# A nanobody against the ATP synthase epsilon chain

The starting design is a 113-residue nanobody that rests all three of its CDR loops against strands and connecting loops of its target, the ATP synthase epsilon chain from Eggerthellaceae. All structures and binding effects here are model predictions, and experiments might show otherwise.

Target sequence: MPKYRCVVAVPDRELYAGEVDYASIPGASGDYGVMSGHAGFVSMNRTGILSLWLDPQGAEKRQFLISGGVAQVIDDCLSVLPRFGIALDAIDAKAVETEAGKLREKIEQHAEAGSEADEAALQLDRDALAWCEEQLKAVRA

Starting binder: DVQLVESGGGLVQPGGSLRLSCAASESINPYDYMAWYRQGPGEQRELVAVIVSEKYKVYADSVKGRFTISRDNAKNMVYLLMSNLRPEDTAVYYCNRLEAEPWGQGTQVTVSS

Modelled complex:
Amino acid sequence: MPKYRCVVAVPDRELYAGEVDYASIPGASGDYGVMSGHAGFVSMNRTGILSLWLDPQGAEKRQFLISGGVAQVIDDCLSVLPRFGIALDAIDAKAVETEAGKLREKIEQHAEAGSEADEAALQLDRDALAWCEEQLKAVRA
Amino acid sequence: DVQLVESGGGLVQPGGSLRLSCAASESINPYDYMAWYRQGPGEQRELVAVIVSEKYKVYADSVKGRFTISRDNAKNMVYLLMSNLRPEDTAVYYCNRLEAEPWGQGTQVTVSS
Repeated sequence: MPKYRCVVAVPDRELYAGEVDYASIPGASGDYGVMSGHAGFVSMNRTGILSLWLDPQGAEKRQFLISGGVAQVIDDCLSVLPRFGIALDAIDAKAVETEAGKLREKIEQHAEAGSEADEAALQLDRDALAWCEEQLKAVRA
Repeated sequence: DVQLVESGGGLVQPGGSLRLSCAASESINPYDYMAWYRQGPGEQRELVAVIVSEKYKVYADSVKGRFTISRDNAKNMVYLLMSNLRPEDTAVYYCNRLEAEPWGQGTQVTVSS
């Protein structure tokens, strides 16, 4: 089984770039696999685990929690471009819980103030909190 | 809410070029993926291009190599540069955040001799 090029990136940084044997991707319509020679596609991601196999048997893997965005195969290159993503082994549950607490307070203060000028900022905080909750869910599993 | 207004459509001959613009009423969240969609007569709306960042952009197979998506966050703008246009590219083009509603009015592109 030939290797193929894979990139995993979020808007502000690259999480992975290299060759892989296989990828398991959490698609909006269900999990799916990609091998070398896969037909071109664009697919929406759901929240779930992206697994990259670094050998043909999947004995060595890189795993990421991802949420949102798209995945694309074009010219035998897989790009997984989630809105949020983190390597599973990089999740620090205590740091995430602290951040979630801060976000809950910010959202509560915003609701009490009734500021319409900050609606975009409020939505960003809500999205970040949901992402924190997904990370905590993943580590408890 | 951020309002998004498409413009730049028109009538163009096959092989021609057009640049579509998408103006946002306020700052676009830099973590929101911006996208162009299109809908031809009697067809479903289809994804044309997504911009994740200046480095990472996604295109439908039918437009790869001919269309370029870009964004200018300082100006609250998203663009679609279309070149080597074909009659099959005739559609109403819409700009939106990926997976978002509602949709704007769009801008009509007509490719015909």

Residues are numbered sequentially along each chain, not by an antibody scheme. In CDR1, Y33 lies against target P11, G69 and L81 to R83. In CDR2, Y56 covers target V7, A9 and L81, while in CDR3, L98 meets target M44, G69 and V70. Salt bridges join binder D32, K55 and K64 to target R83, E14 and D75, respectively. Each trial modifies the baseline, the best design so far, and is compared with it.

## Trial 1: E99->D

Binder E99, in CDR3, rests on target M44. With E99->D, the binder is expected to bind about as tightly, and the baseline stays. The shorter side chain only grazes M44, suggesting that this contact contributes little. Binder D1 also comes near the like-charged target E119.

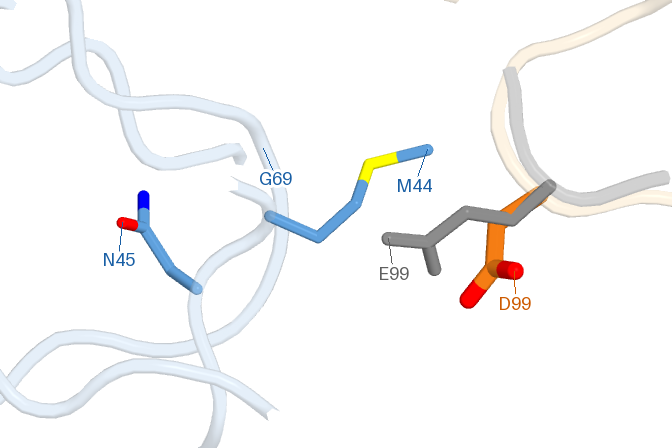
E99->D beside target M44, N45 and G69, with the old side chain gray, the new one orange and target residues blue. Throughout, dashed lines are the polar contacts of just the one model drawn; the text goes by what most predictions agree on, which may be fewer bonds.

## Trial 2: Y33->F + V52->M

Binder Y33 hydrogen-bonds to the backbone of target L81 and P82, and V52, in CDR2, touches target L81. The Y33->F + V52->M form is predicted to grip the target far more tightly and becomes the baseline. F33 keeps the ring's packing without the hydrogen bonds, while M52 extends to target A9, V10 and P11. Burying less polar surface may help, but this trial cannot separate the substitutions.

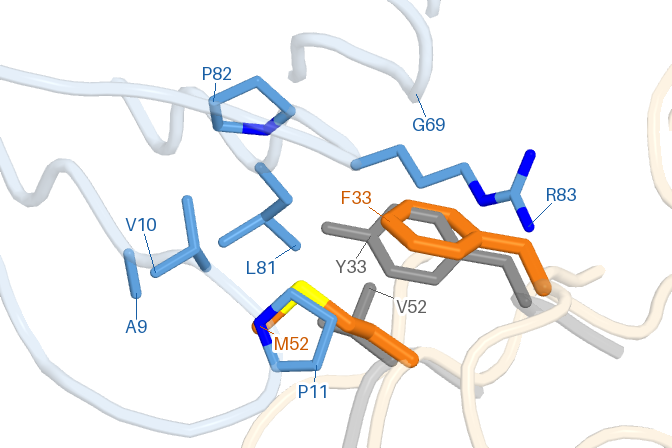
Y33->F + V52->M among target A9 to P11, G69 and L81 to R83.

## Trial 3: V58->L

Binder V58, in CDR2, sits against target V42, V70 and Q72. V58->L weakens predicted binding and is dropped. Leucine trades target V42 for L81, and binder Y31 gains a backbone hydrogen bond to target R83. The extra bulk may fit poorly here.

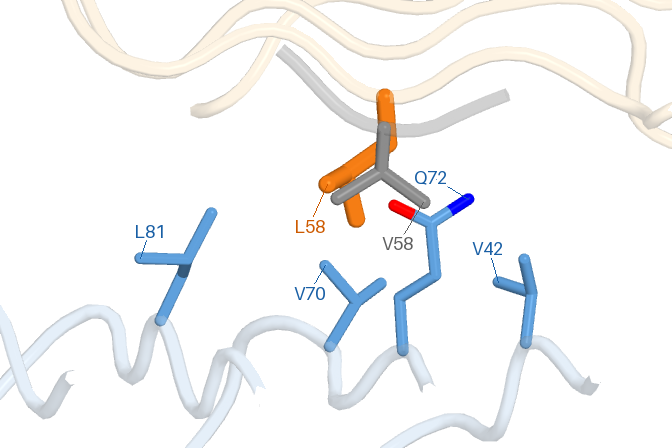
V58->L near target V42, V70, Q72 and L81.

## Trial 4: N29->L + E99->R

Binder N29, in CDR1, touches L124 on a target helix, and E99 touches target M44. Should both substitutions be made, recognition is expected to deteriorate, so neither is kept. L29 finds no lasting partner, while R99 still lies on M44. Either the lost contact or the reversed charge could be responsible.

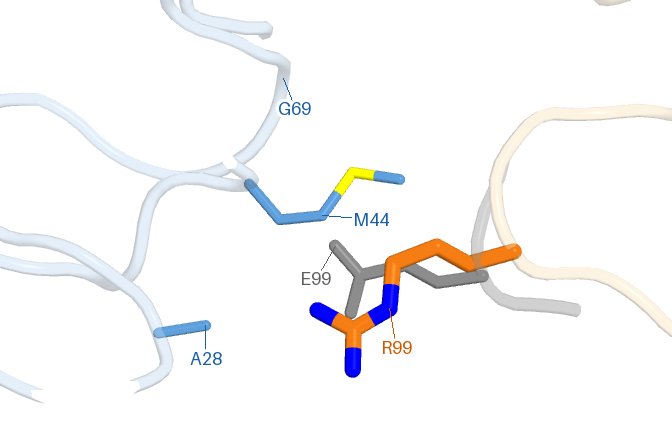
E99->R near target A28, M44 and G69.

## Trial 5: V58->A + E99->D

Binder V58 contacts target V42, V70 and Q72, and E99 contacts target M44. What shortening both does is boost predicted binding, giving a new baseline. A58 retains only Q72, but binder Y37, V50 and D61 now reach target M44, V70 and G40, respectively. Since E99->D alone was neutral earlier, alanine is the likelier cause, perhaps letting the neighboring surface settle closer.

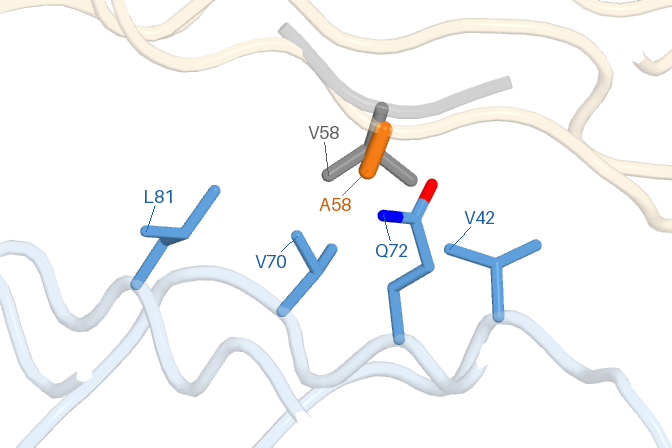
V58->A near target V42, V70, Q72 and L81.

## Trial 6: F33->V + K55->S

Binder F33 lies against target G69 and L81 to R83, while K55, in CDR2, now only brushes target E14. If edited at both sites, the binder is predicted to bind far less strongly, and the baseline stands. No reliable bound structure emerges. Losing the ring plausibly leaves a gap, though serine may share the blame.

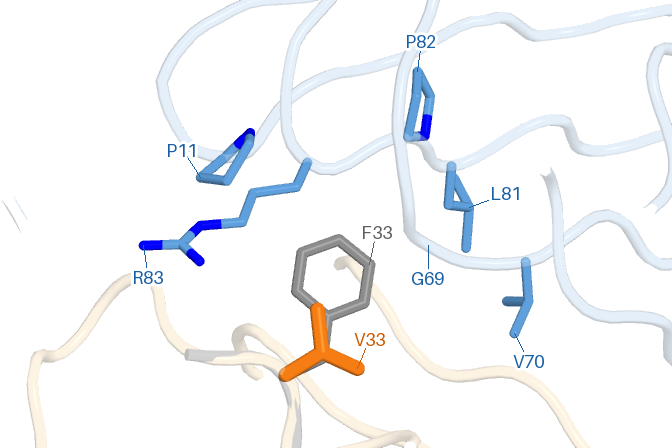
F33->V, laid onto the earlier design's pose, near target P11, G69, V70 and L81 to R83.

## Trial 7: L98->F + D99->E

Binder L98 fits against target M44, G69 and V70, with D99 also on M44. With L98->F + D99->E, the binder is expected to bind far less tightly, and the pair is discarded. F98 reaches only M44, and E99 makes no stable contact. Framework Y37 and L47 lose target M44 and V42, although contacts with target E14 are gained. Both acids were tolerated at 99, so the ring probably pries this patch apart.

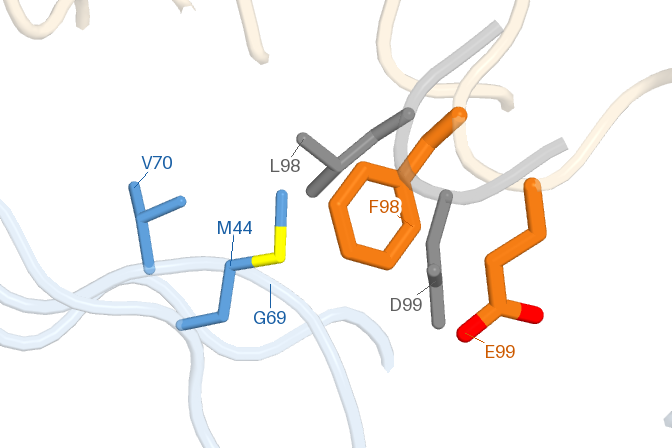
L98->F + D99->E beside target M44, G69 and V70.

## Trial 8: Y56->K + Y59->H

Binder Y56 covers target V7, A9 and L81 and hydrogen-bonds to E14, while the backbone of binder Y59 bonds to target Q72. This doubly substituted CDR2 is predicted to grip far less tightly and is not kept. K56 turns toward the backbone of target V10 and P11, H59 loses the Q72 bond, and binder F33 and M52 shed contacts. Lysine is probably a poor replacement for a flat ring on nonpolar surface, though its effect is not isolated.

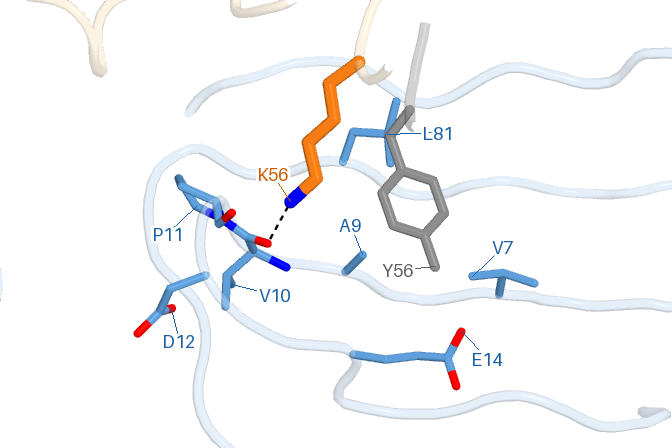
Y56->K near target V7, A9 to D12, E14 and L81.

## Trial 9: K57->E

Binder K57, in CDR2, only skims target Q72 and L81. K57->E weakens computed binding, so lysine stays. Glutamate skims the same residues, and the contacts do not explain the loss. Longer-range repulsion from this acidic target is one possibility.

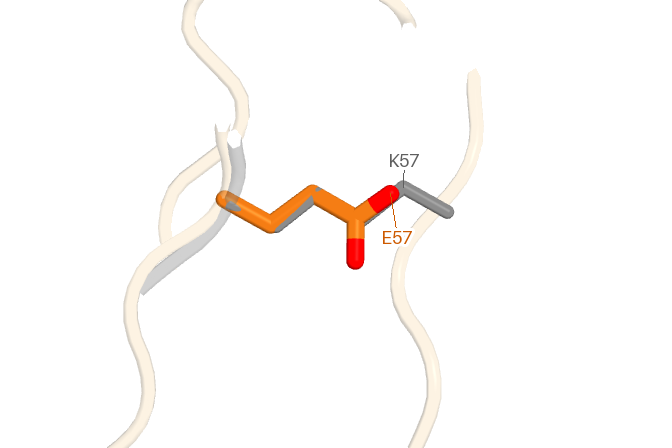
K57->E, with no target residue close enough to be drawn.

## Trial 10: Y56->K + L98->F

Binder Y56 occupies the patch around target A9, and L98 the patch around target M44. Should both be replaced in this way, modelled recognition deteriorates sharply, and the baseline holds. The variant cannot be placed with confidence. Each substitution appeared in an earlier large loss, consistent with disruption of both patches.

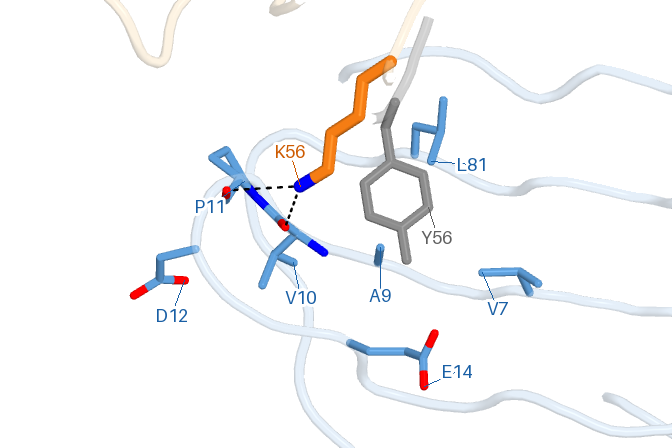
Y56->K beside target V7, A9, E14 and L81.

## Trial 11: N29->G + F33->M

Binder N29 touches target L124, and F33 spans target G69 and L81 to R83. What this pair does, essentially, is leave predicted binding as it was, and it is not adopted. G29 loses its contact and M33 keeps only G69 and R83. New bonds from binder Y31 to target R83 and from binder K55 to target E14 may compensate. A sizeable nonpolar side chain seems able to stand in for the ring.

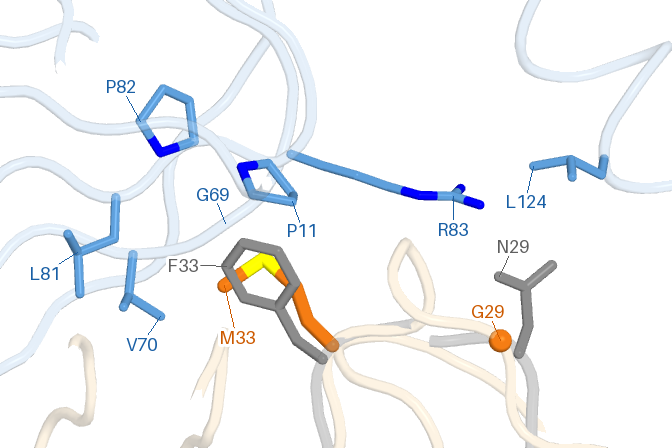
N29->G + F33->M near target G69, L81 to R83 and L124.

## Trial 12: Y31->F + M52->D

Binder Y31, in CDR1, touches target P11, and M52 lies across target A9 to P11 and L81. If given both substitutions, the binder is expected to bind much less strongly, so they are dropped. Its placement is too uncertain to assign contacts. The cost of burying aspartate against nonpolar groups is the likelier cause, although Y31->F is not tested alone.

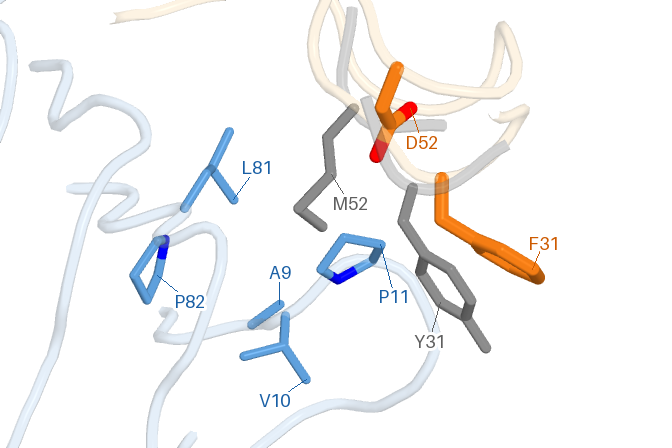
Y31->F + M52->D near target A9 to P11, L81 and P82.

## Trial 13: L98->H

Binder L98 nestles against target M44, G69 and V70. With L98->H, the binder is expected to bind far less tightly, and leucine remains. No dependable complex is obtained. Together with the phenylalanine variants, this single substitution suggests that the site prefers an aliphatic side chain to a rigid ring.

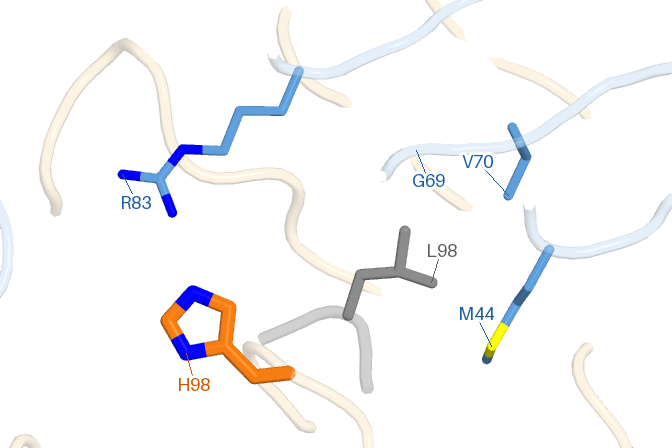
L98->H, laid onto the earlier design's pose, near target M44, G69, V70 and R83.

## Trial 14: M52->V

Binder M52 reaches target A9, V10, P11 and L81. The M52->V form is predicted to grip about as tightly, and the baseline keeps methionine. Valine touches only P11, while nearby binder residues gain some contacts and lose others. This reversal suggests that Y33->F supplied much of the gain in trial 2, though the background has since changed.

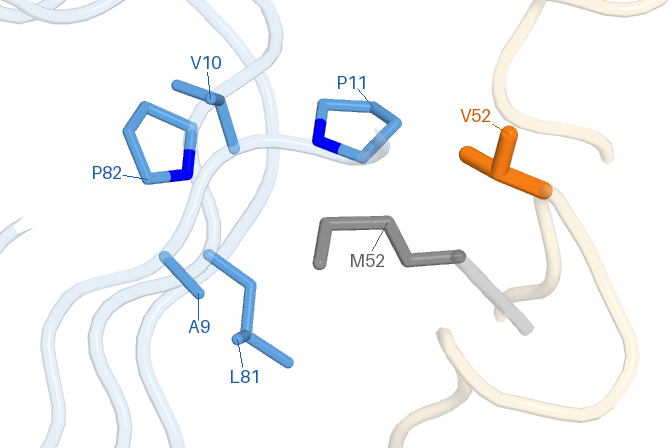
M52->V near target A9 to P11, L81 and P82.

## Trial 15: D32->E

Binder D32, in CDR1, forms a salt bridge with target R83. D32->E has no appreciable effect on predicted binding and is not retained. Glutamate makes only glancing contact with R83, implying that the bridge is worth little, as is common when water competes for the charges.

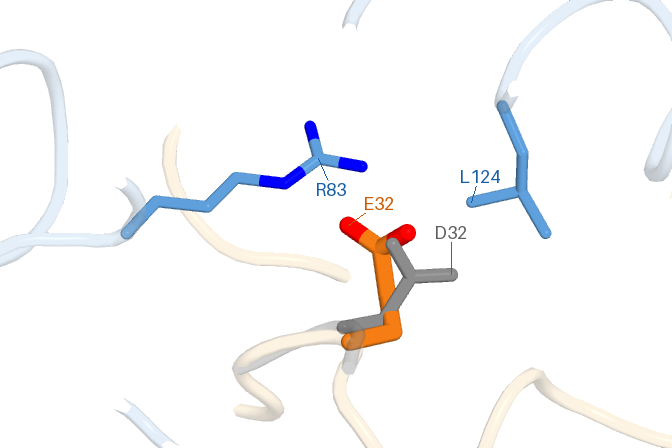
D32->E near target R83 and L124.

## Trial 16: Y31->R

Binder Y31 leans on target P11. Should Y31->R be made, recognition is expected to continue essentially unaltered, so tyrosine stays. Arginine instead hydrogen-bonds with target R83 and lies against F84 and L124. These new contacts may merely offset the one given up.

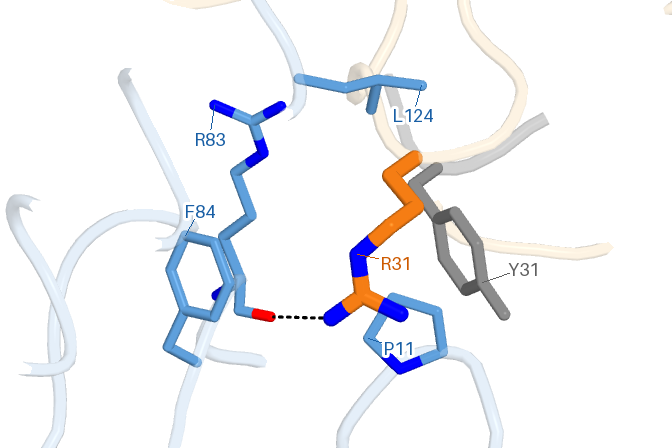
Y31->R near target P11, R83, F84 and L124.

## Trial 17: D32->H

Binder D32 is still paired with target R83. What D32->H does is boost predicted binding, and it joins the baseline. Histidine gives up the salt bridge and takes over target P11 from binder Y31, while binder P30 replaces N29 against target L124. Since glutamate also lost the bridge without benefit, the gain probably comes from this repacking.

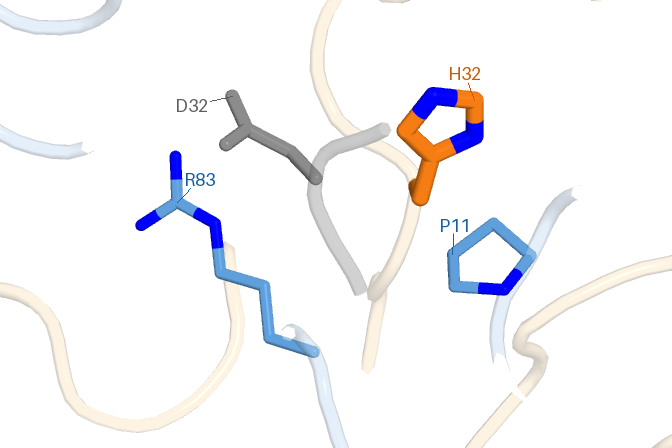
D32->H near target P11 and R83.

## Trial 18: V50->A + D99->A

Binder V50, in CDR2, touches target V70, and D99 touches target M44. If both are trimmed to alanine, the binder is predicted to bind far less strongly, and neither change is kept. The alanines scarcely reach their partners, and binder P30, Y37 and Y56 lose target L124, M44 and V7, respectively. The interface seems to loosen broadly, but neither substitution can be singled out.

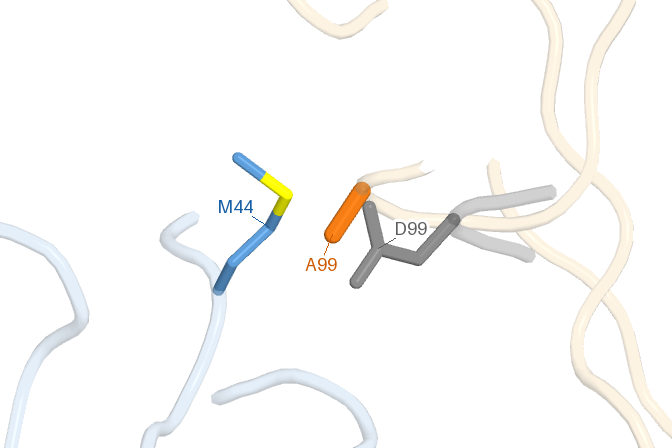
D99->A beside target M44.

## The final design and what the target favors

The best design is the baseline from trial 17, carrying D32->H + Y33->F + V52->M + V58->A + E99->D. It is predicted to bind far better than the start, with a confidently modelled interface.

Final binder: DVQLVESGGGLVQPGGSLRLSCAASESINPYHFMAWYRQGPGEQRELVAVIMSEKYKAYADSVKGRFTISRDNAKNMVYLLMSNLRPEDTAVYYCNRLDAEPWGQGTQVTVSS

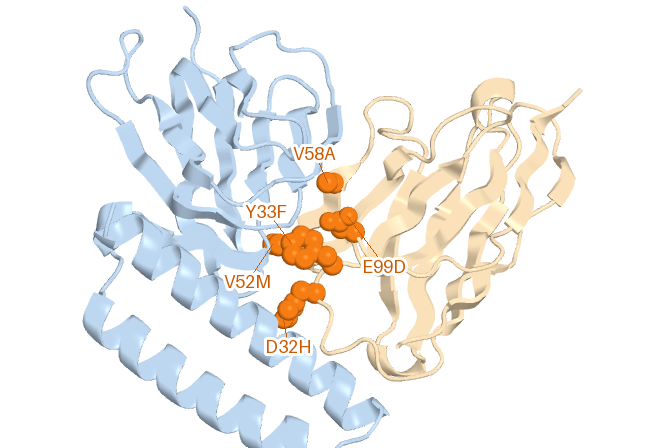
The final complex, with the target pale blue, the binder pale orange and side chains that differ from the start as orange spheres.

The predictions favor a largely nonpolar, closely fitted interface. Its apparent anchors are binder F33 on target G69 and L81 to R83, binder Y56 on target V7, A9 and L81 with a hydrogen bond to E14, and binder L98 on target M44, G69 and V70. These positions seem to want a large nonpolar side chain, an aromatic ring and leucine, respectively, though only 98 is tested alone.

Around them, the favored binder has histidine at 32 against target P11, methionine or valine at 52, and a small residue at 58. It keeps V50 on target V70 and an acid at 99, along with the untested salt bridge from K64 to target D75.

The predictions argue against rings at binder position 98, added bulk at 58 and glutamate at 57. Paired substitutions also cast doubt on valine at 33, aspartate at 52, lysine at 56 and trimming 50 and 99 together. Hydrogen bonds and salt bridges alone are a poor guide here, since predicted binding improves in trials that surrender them at positions 32 and 33.